Mutational analysis of a minibinder against a Bradyrhizobium terminase

The target was a terminase, or possibly one domain of it, from an unclassified Bradyrhizobium.

Target sequence: MAAEKPIPLVTYRPETAPEPPPQLDVIGSELWHGIVGEWDIADRAGRALLEQACAAYSMAERLRRQIAVDGDLIETGNGVGMKLNPMIMAEISARSLVARLLGRLGVLDTEPKRGPGRPPKPGGW

Starting binder sequence: MDADDQVREFRRAIEEMKRLARRVSEEEFRRRAEEILDSTPSFDETMRRYLERLMEALLREMRERER

Folding the sequences together gives this model.
Amino acid sequence: MAAEKPIPLVTYRPETAPEPPPQLDVIGSELWHGIVGEWDIADRAGRALLEQACAAYSMAERLRRQIAVDGDLIETGNGVGMKLNPMIMAEISARSLVARLLGRLGVLDTEPKRGPGRPPKPGGW
Amino acid sequence: MDADDQVREFRRAIEEMKRLARRVSEEEFRRRAEEILDSTPSFDETMRRYLERLMEALLREMRERER
């Protein structure tokens, strides 16, 4: 049987949201579910960007966890003095990548309107 | 400011705090490091938290050297 799936013509519902790719761990899948629960990302390019963002998010969260175990400062190789844990720059870089990828997906953009009292878009956003 | 600019500014703040810790007194370091934290409104919460932790760790290291 061919793997092509029909595009649903019904009102958006959580049951029709795309599943996270199997390569994503629990942490990355958490972001995936959050995004696809609020945004309709049906195209392949958009889903590829989302997968990359979720992978980067998972990396950032795992780095933060490891930094909490290892400490913000770690001993130098000679045992004299301390240096900044290099995982900190890696975490910050990964979070920057998440922001770039989600920005390219358009899920970080707000409506041009800024204040309260303007109607939201149709569909509840 | 884009995300790459923020990362670059974060790295610069780290290097400046490390430089100050080696060159000035503990009192001067605390004043200058607090200025760095206060003068960079573009840093997000994660960046600010790490800079605060770095400042505290450098102060502790400086105090230990004086003993």

All structures and binding outcomes described here were predicted computationally, and none was measured.

1. The binder mutations F10→M + L54→F were computed to be unfavorable relative to the starting design, which remained the incumbent. F10, in helix 1, had packed against target I88, M89 and I92, while L54, in helix 3, had grazed target L73 and L84. The variant could not be placed reliably on the target. Either the lost ring at position 10 or the added bulk at 54 could have been responsible.

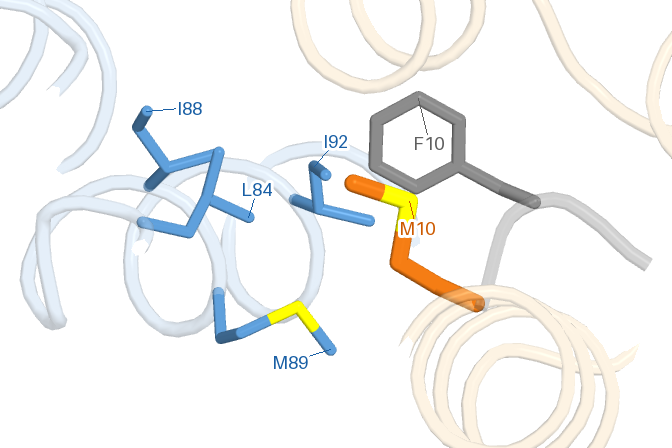
F10→M beside target L84, I88, M89 and I92, with the old side chain in gray, the new one in orange and target residues in blue. In every panel, a dashed line is a polar contact in that particular model; the text goes by what most predictions agree on, which may be fewer bonds.

2. F10→I + R11→E was expected to reduce affinity sharply. Both positions lie in helix 1, where R11 had joined F10 in packing on target M89. No dependable binding mode was found. The pair shrank a hydrophobic side chain and reversed a neighboring charge, and these effects could not be separated.

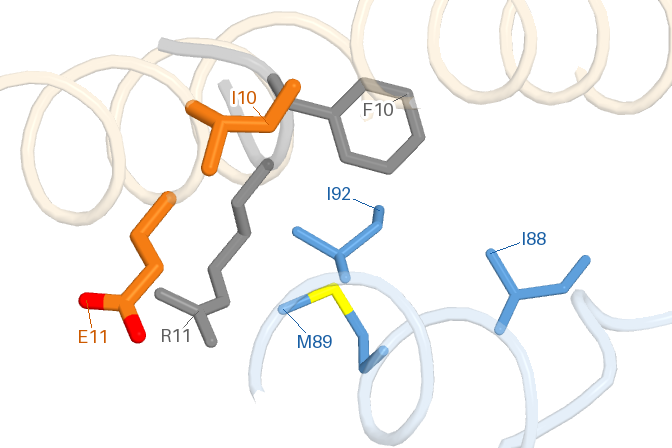
F10→I + R11→E with target I88, M89 and I92.

3. On its own, F10→Y was computed to be unfavorable. Tyrosine retained the aromatic ring, yet the binder's placement became uncertain. The nonpolar surface of target I88, M89 and I92 may have offered neither room nor a hydrogen-bond partner for the added hydroxyl.

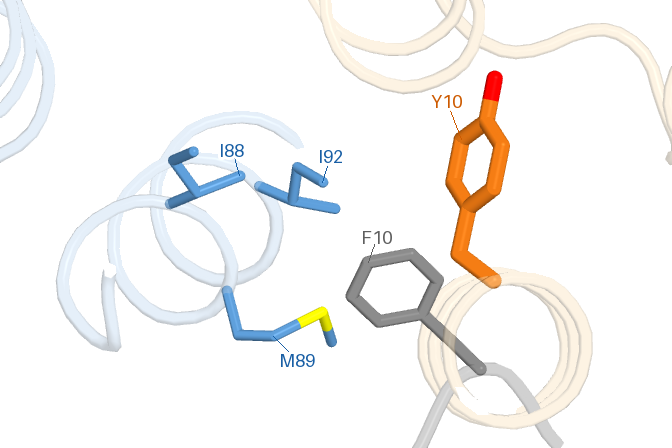
F10→Y with target I88, M89 and I92.

4. A large reduction in affinity was expected for R53→Y. This helix 3 arginine had lain against target D72, a loop residue, and formed a salt bridge with it. The variant gave no well-defined complex, plausibly because a neutral ring could not replace the charge pair.

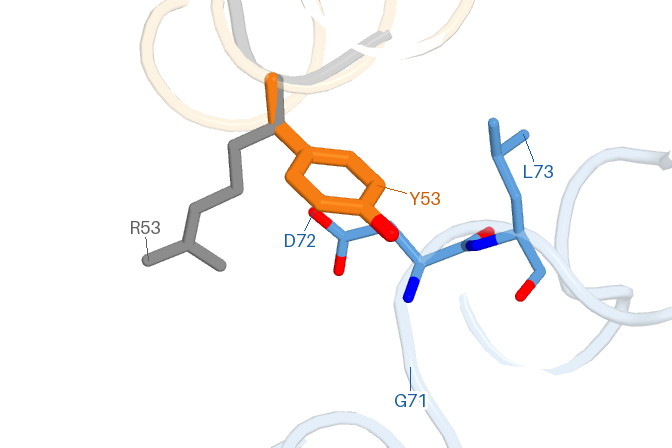
R53→Y, overlaid on the earlier design's pose, with target G71, D72 and L73.

5. V7→I, in helix 1, was computed to be unfavorable. Valine had made only glancing contact with target M89, I92 and S96, and with isoleucine the binding mode was unresolved. Extra hydrocarbon apparently did not suit this partly polar site, although the contacts did not show why.

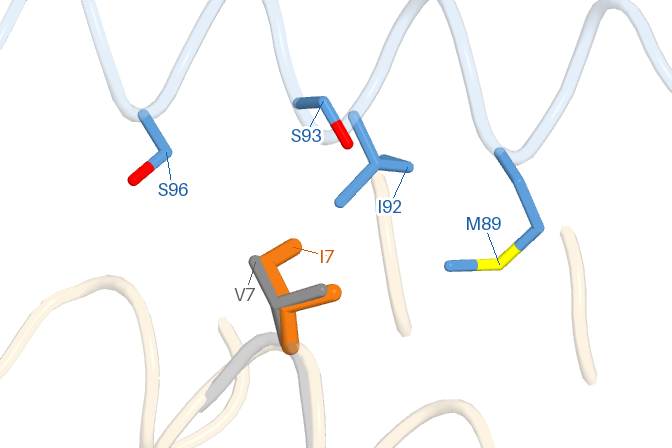
V7→I, overlaid on the earlier design's pose, with target M89, I92, S93 and S96.

6. D4→K was expected to reduce affinity. Near the start of helix 1, D4 had formed a salt bridge with target R100. Lysine removed that attraction and may have added repulsion, and the complex was no longer modelled with confidence.

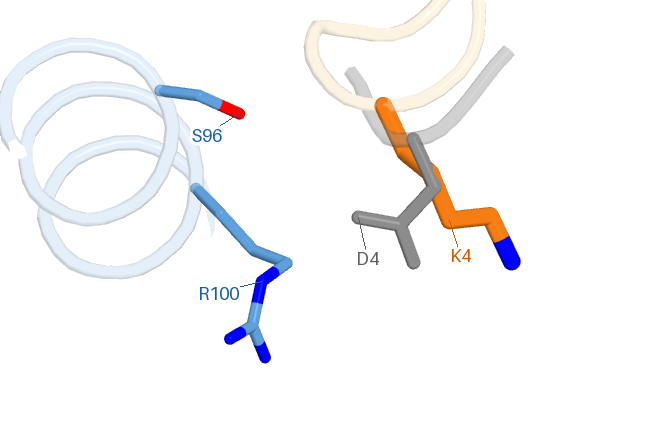
D4→K with target S96 and R100.

7. D4→N was also computed to be unfavorable, with no reliable placement of the binder. Asparagine is close to aspartate in size but uncharged. Together with the lysine result, this suggested that the starting design benefited from the negative charge facing target R100.

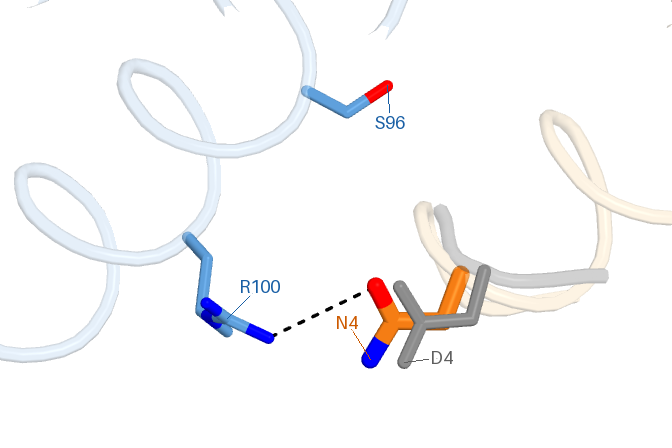
D4→N with target S96 and R100.

8. K18→I was expected to enhance affinity, and the variant became the incumbent. In helix 1, K18 had made no consistent contact with the target. Isoleucine brushed target L84, and binder L54 now packed against target L73. A nonpolar side chain here probably helped both helices settle against these hydrophobic strand residues.

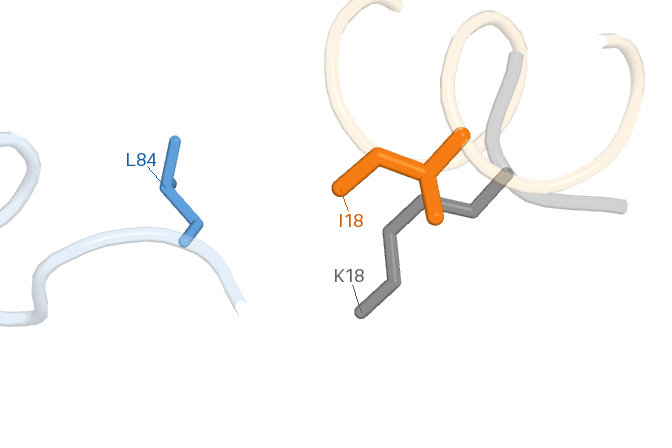
K18→I with target L84.

9. A57→I was computed to be strongly unfavorable. The helix 3 alanine had been in light contact with target L73, whereas the isoleucine variant had no dependable binding mode. A larger, β-branched side chain may have prevented the helix from approaching closely.

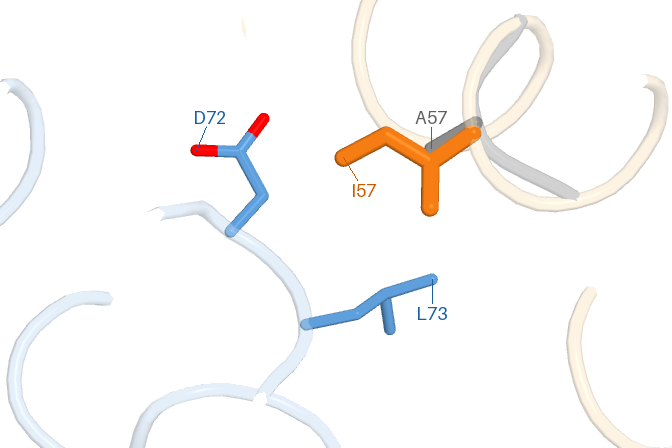
A57→I, overlaid on the earlier design's pose, with target D72 and L73.

10. Affinity was expected to fall with V7→E. In the incumbent, V7 had grazed target M89, I92, S93 and S96, and glutamate left the binder's position uncertain. None of these target residues is positively charged, so partly burying a carboxylate among them may have been costly.

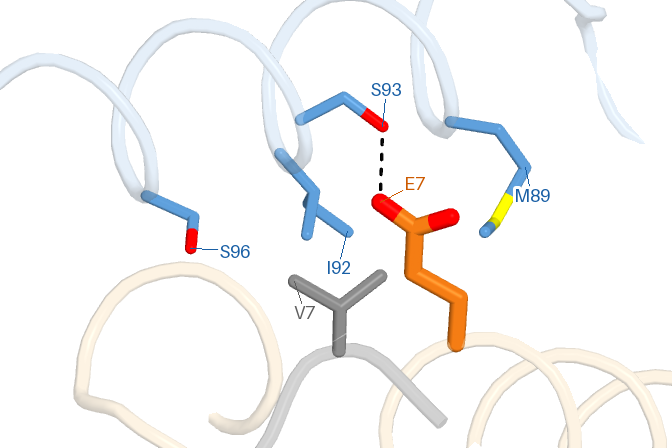
V7→E with target M89, I92, S93 and S96.

11. I14→P was computed to be highly unfavorable. I14 had packed against target L84 from within helix 1, and no convincing complex was obtained without it. Proline lacks a backbone NH, so it probably distorted the helix as well as weakening the hydrophobic contact.

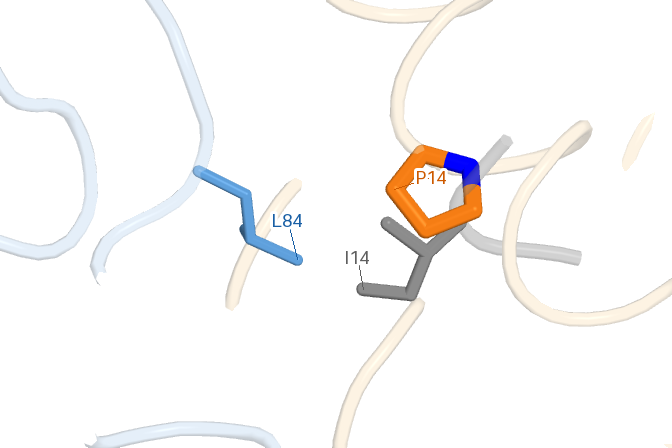
I14→P with target L84.

12. Y50→L + R53→V, both in helix 3, was expected to reduce affinity substantially. Y50 had packed against target I67, D72, I88 and E91 and hydrogen-bonded to E91, while R53 had paired with D72. The variant could not be positioned reliably. The smaller aliphatic side chains could supply neither polar interaction, although the share due to Y50 was not isolated.

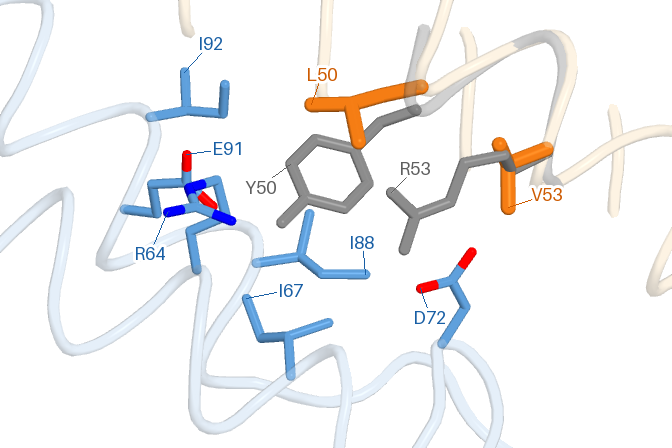
Y50→L + R53→V, overlaid on the earlier design's pose, with target R64, I67, D72, I88, E91 and I92.

13. The combination V7→W + A57→W was computed to be markedly unfavorable. Small residues that had skimmed the target, V7 at the M89–S96 helical face and A57 at L73, gave way to bulky indoles, and the binding mode was unresolved. Crowding at either site or both was a plausible cause.

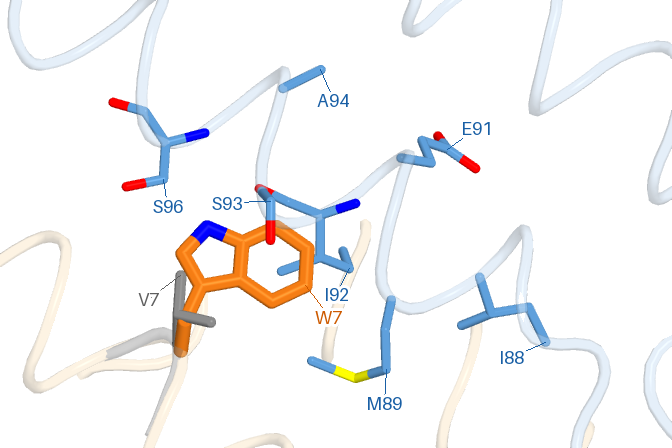
V7→W, overlaid on the earlier design's pose, with the target helix from I88 to S96.

14. V24→L + L54→I was computed to be favorable, and both mutations were carried forward. Position 24, in a binder loop, had no persistent target contact before or after. I54 packed against target L73, as L54 had. The contacts therefore did not explain the gain, and neither mutation could be credited alone.

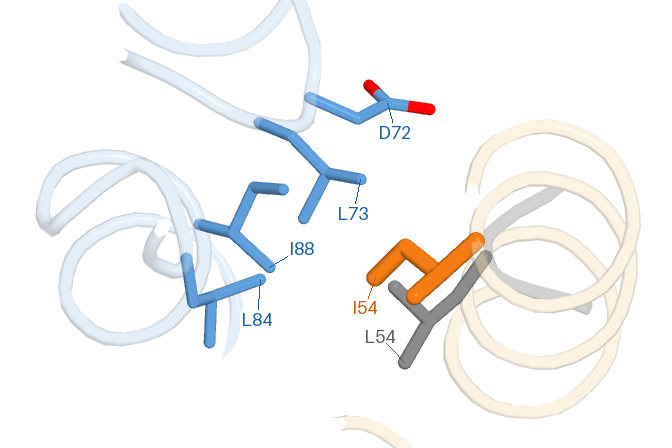
L54→I with target D72, L73, L84 and I88.

15. Enhanced affinity was expected from E61→K, which was retained in the new incumbent. E61, in helix 3, had hydrogen-bonded to the backbone of target M82 in the starting design but had no stable target contact by this stage. Lysine formed a salt bridge with target E75 and packed against M82. Its positive tip and aliphatic stem appeared to suit these adjacent acidic and nonpolar strand residues.

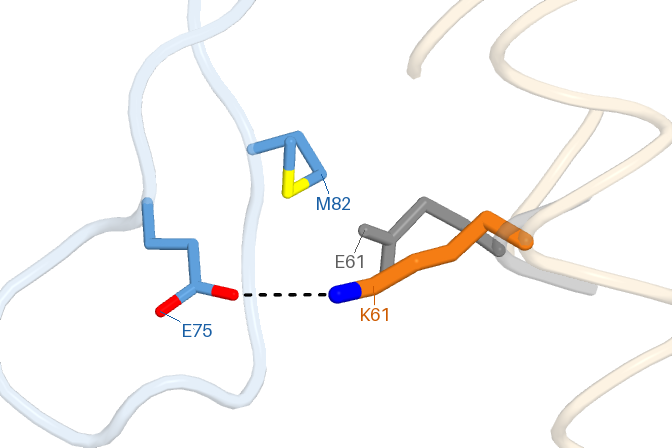
E61→K with target E75 and M82.

16. V7→Q was computed to be favorable and was incorporated into the incumbent. Where valine had only grazed target M89, I92 and S93, glutamine packed against them and hydrogen-bonded to S93. Elsewhere, binder T46 lost its packing on target I92, and binder R49 came close to the like-charged target R95. The neutral amide may explain the contrast with earlier variants, since isoleucine cannot form this hydrogen bond and glutamate carries a charge, although both were tested in different backgrounds.

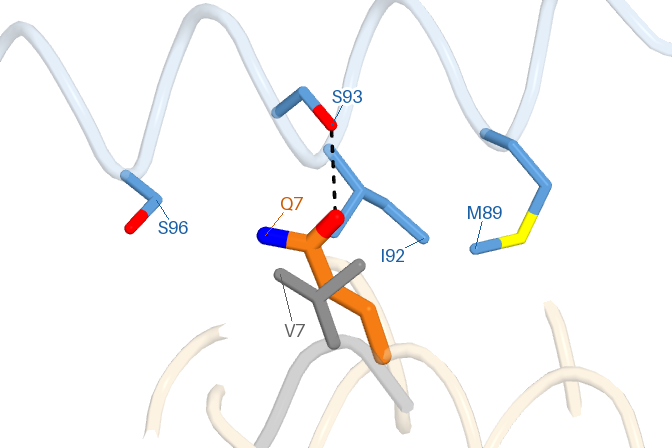
V7→Q with target M89, I92, S93 and S96.

17. F10→A was expected to reduce affinity greatly, and the incumbent was kept. Alanine made no lasting target contact in place of the ring's packing on I88, M89 and I92, and the interface rearranged. Binder Y50, I54 and A57 gained packing on target I92, L84 and L73, respectively. Binder I18 lost contact with target L73, and binder T46 and R49 drew away from target R95. The new contacts apparently did not compensate for the missing ring.

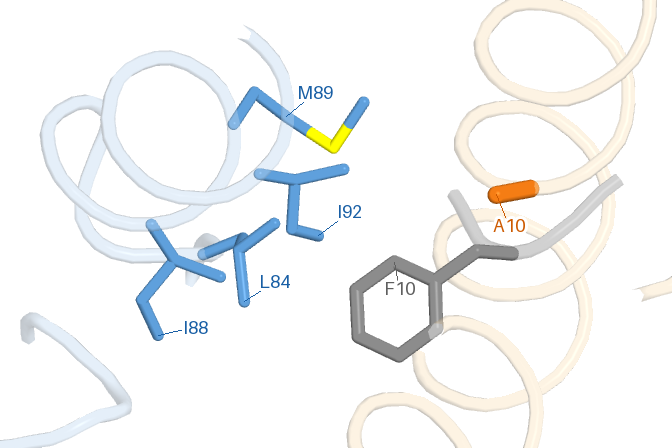
F10→A with target L84, I88, M89 and I92.

The best design overall was variant 16, carrying V7→Q + K18→I + V24→L + L54→I + E61→K. It was computed to be far more favorable than the starting design, and its interface was modelled with confidence.

Final binder sequence: MDADDQQREFRRAIEEMIRLARRLSEEEFRRRAEEILDSTPSFDETMRRYLERIMEALLRKMRERER

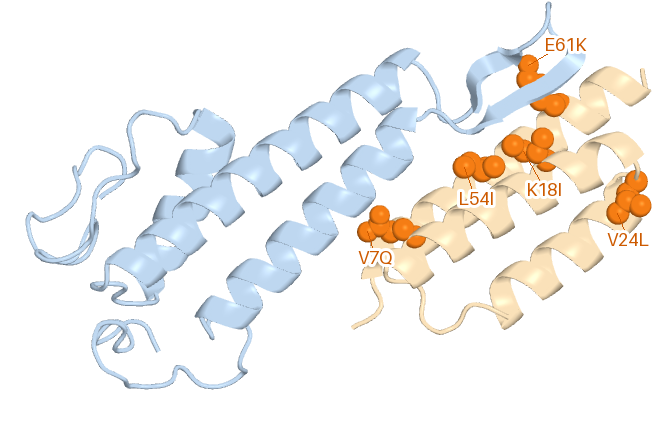
The final complex, with the target in pale blue, the binder in pale orange and the side chains that differ from the start as orange spheres.

The predictions favored a binder that covered the target's hydrophobic surface with helices 1 and 3. On the target helix bearing I88, M89 and I92, phenylalanine at binder position 10 fared better than every replacement tried, with R11 and M47 packing alongside. On the target strands, aliphatic side chains were favored: binder I14 met L84, I18 met L73, M82 and K83, and I54 and L58 met L73.

Around this surface, the predictions favored matched polar groups. These were a neutral amide at binder position 7 for target S93, tyrosine at 50 for E91 and nearby nonpolar residues, and positive charges at 53 for D72 and at 61 for E75. Binder R22 also hydrogen-bonded to the backbone of target V80. Aspartate at position 4 was preferred in the starting design, although its salt bridge with target R100 was not among the final contacts.

The predictions argued against shrinking or hydroxylating binder F10, removing the charge at 53, enlarging A57, placing proline at 14, and using an acidic or larger hydrophobic side chain at 7.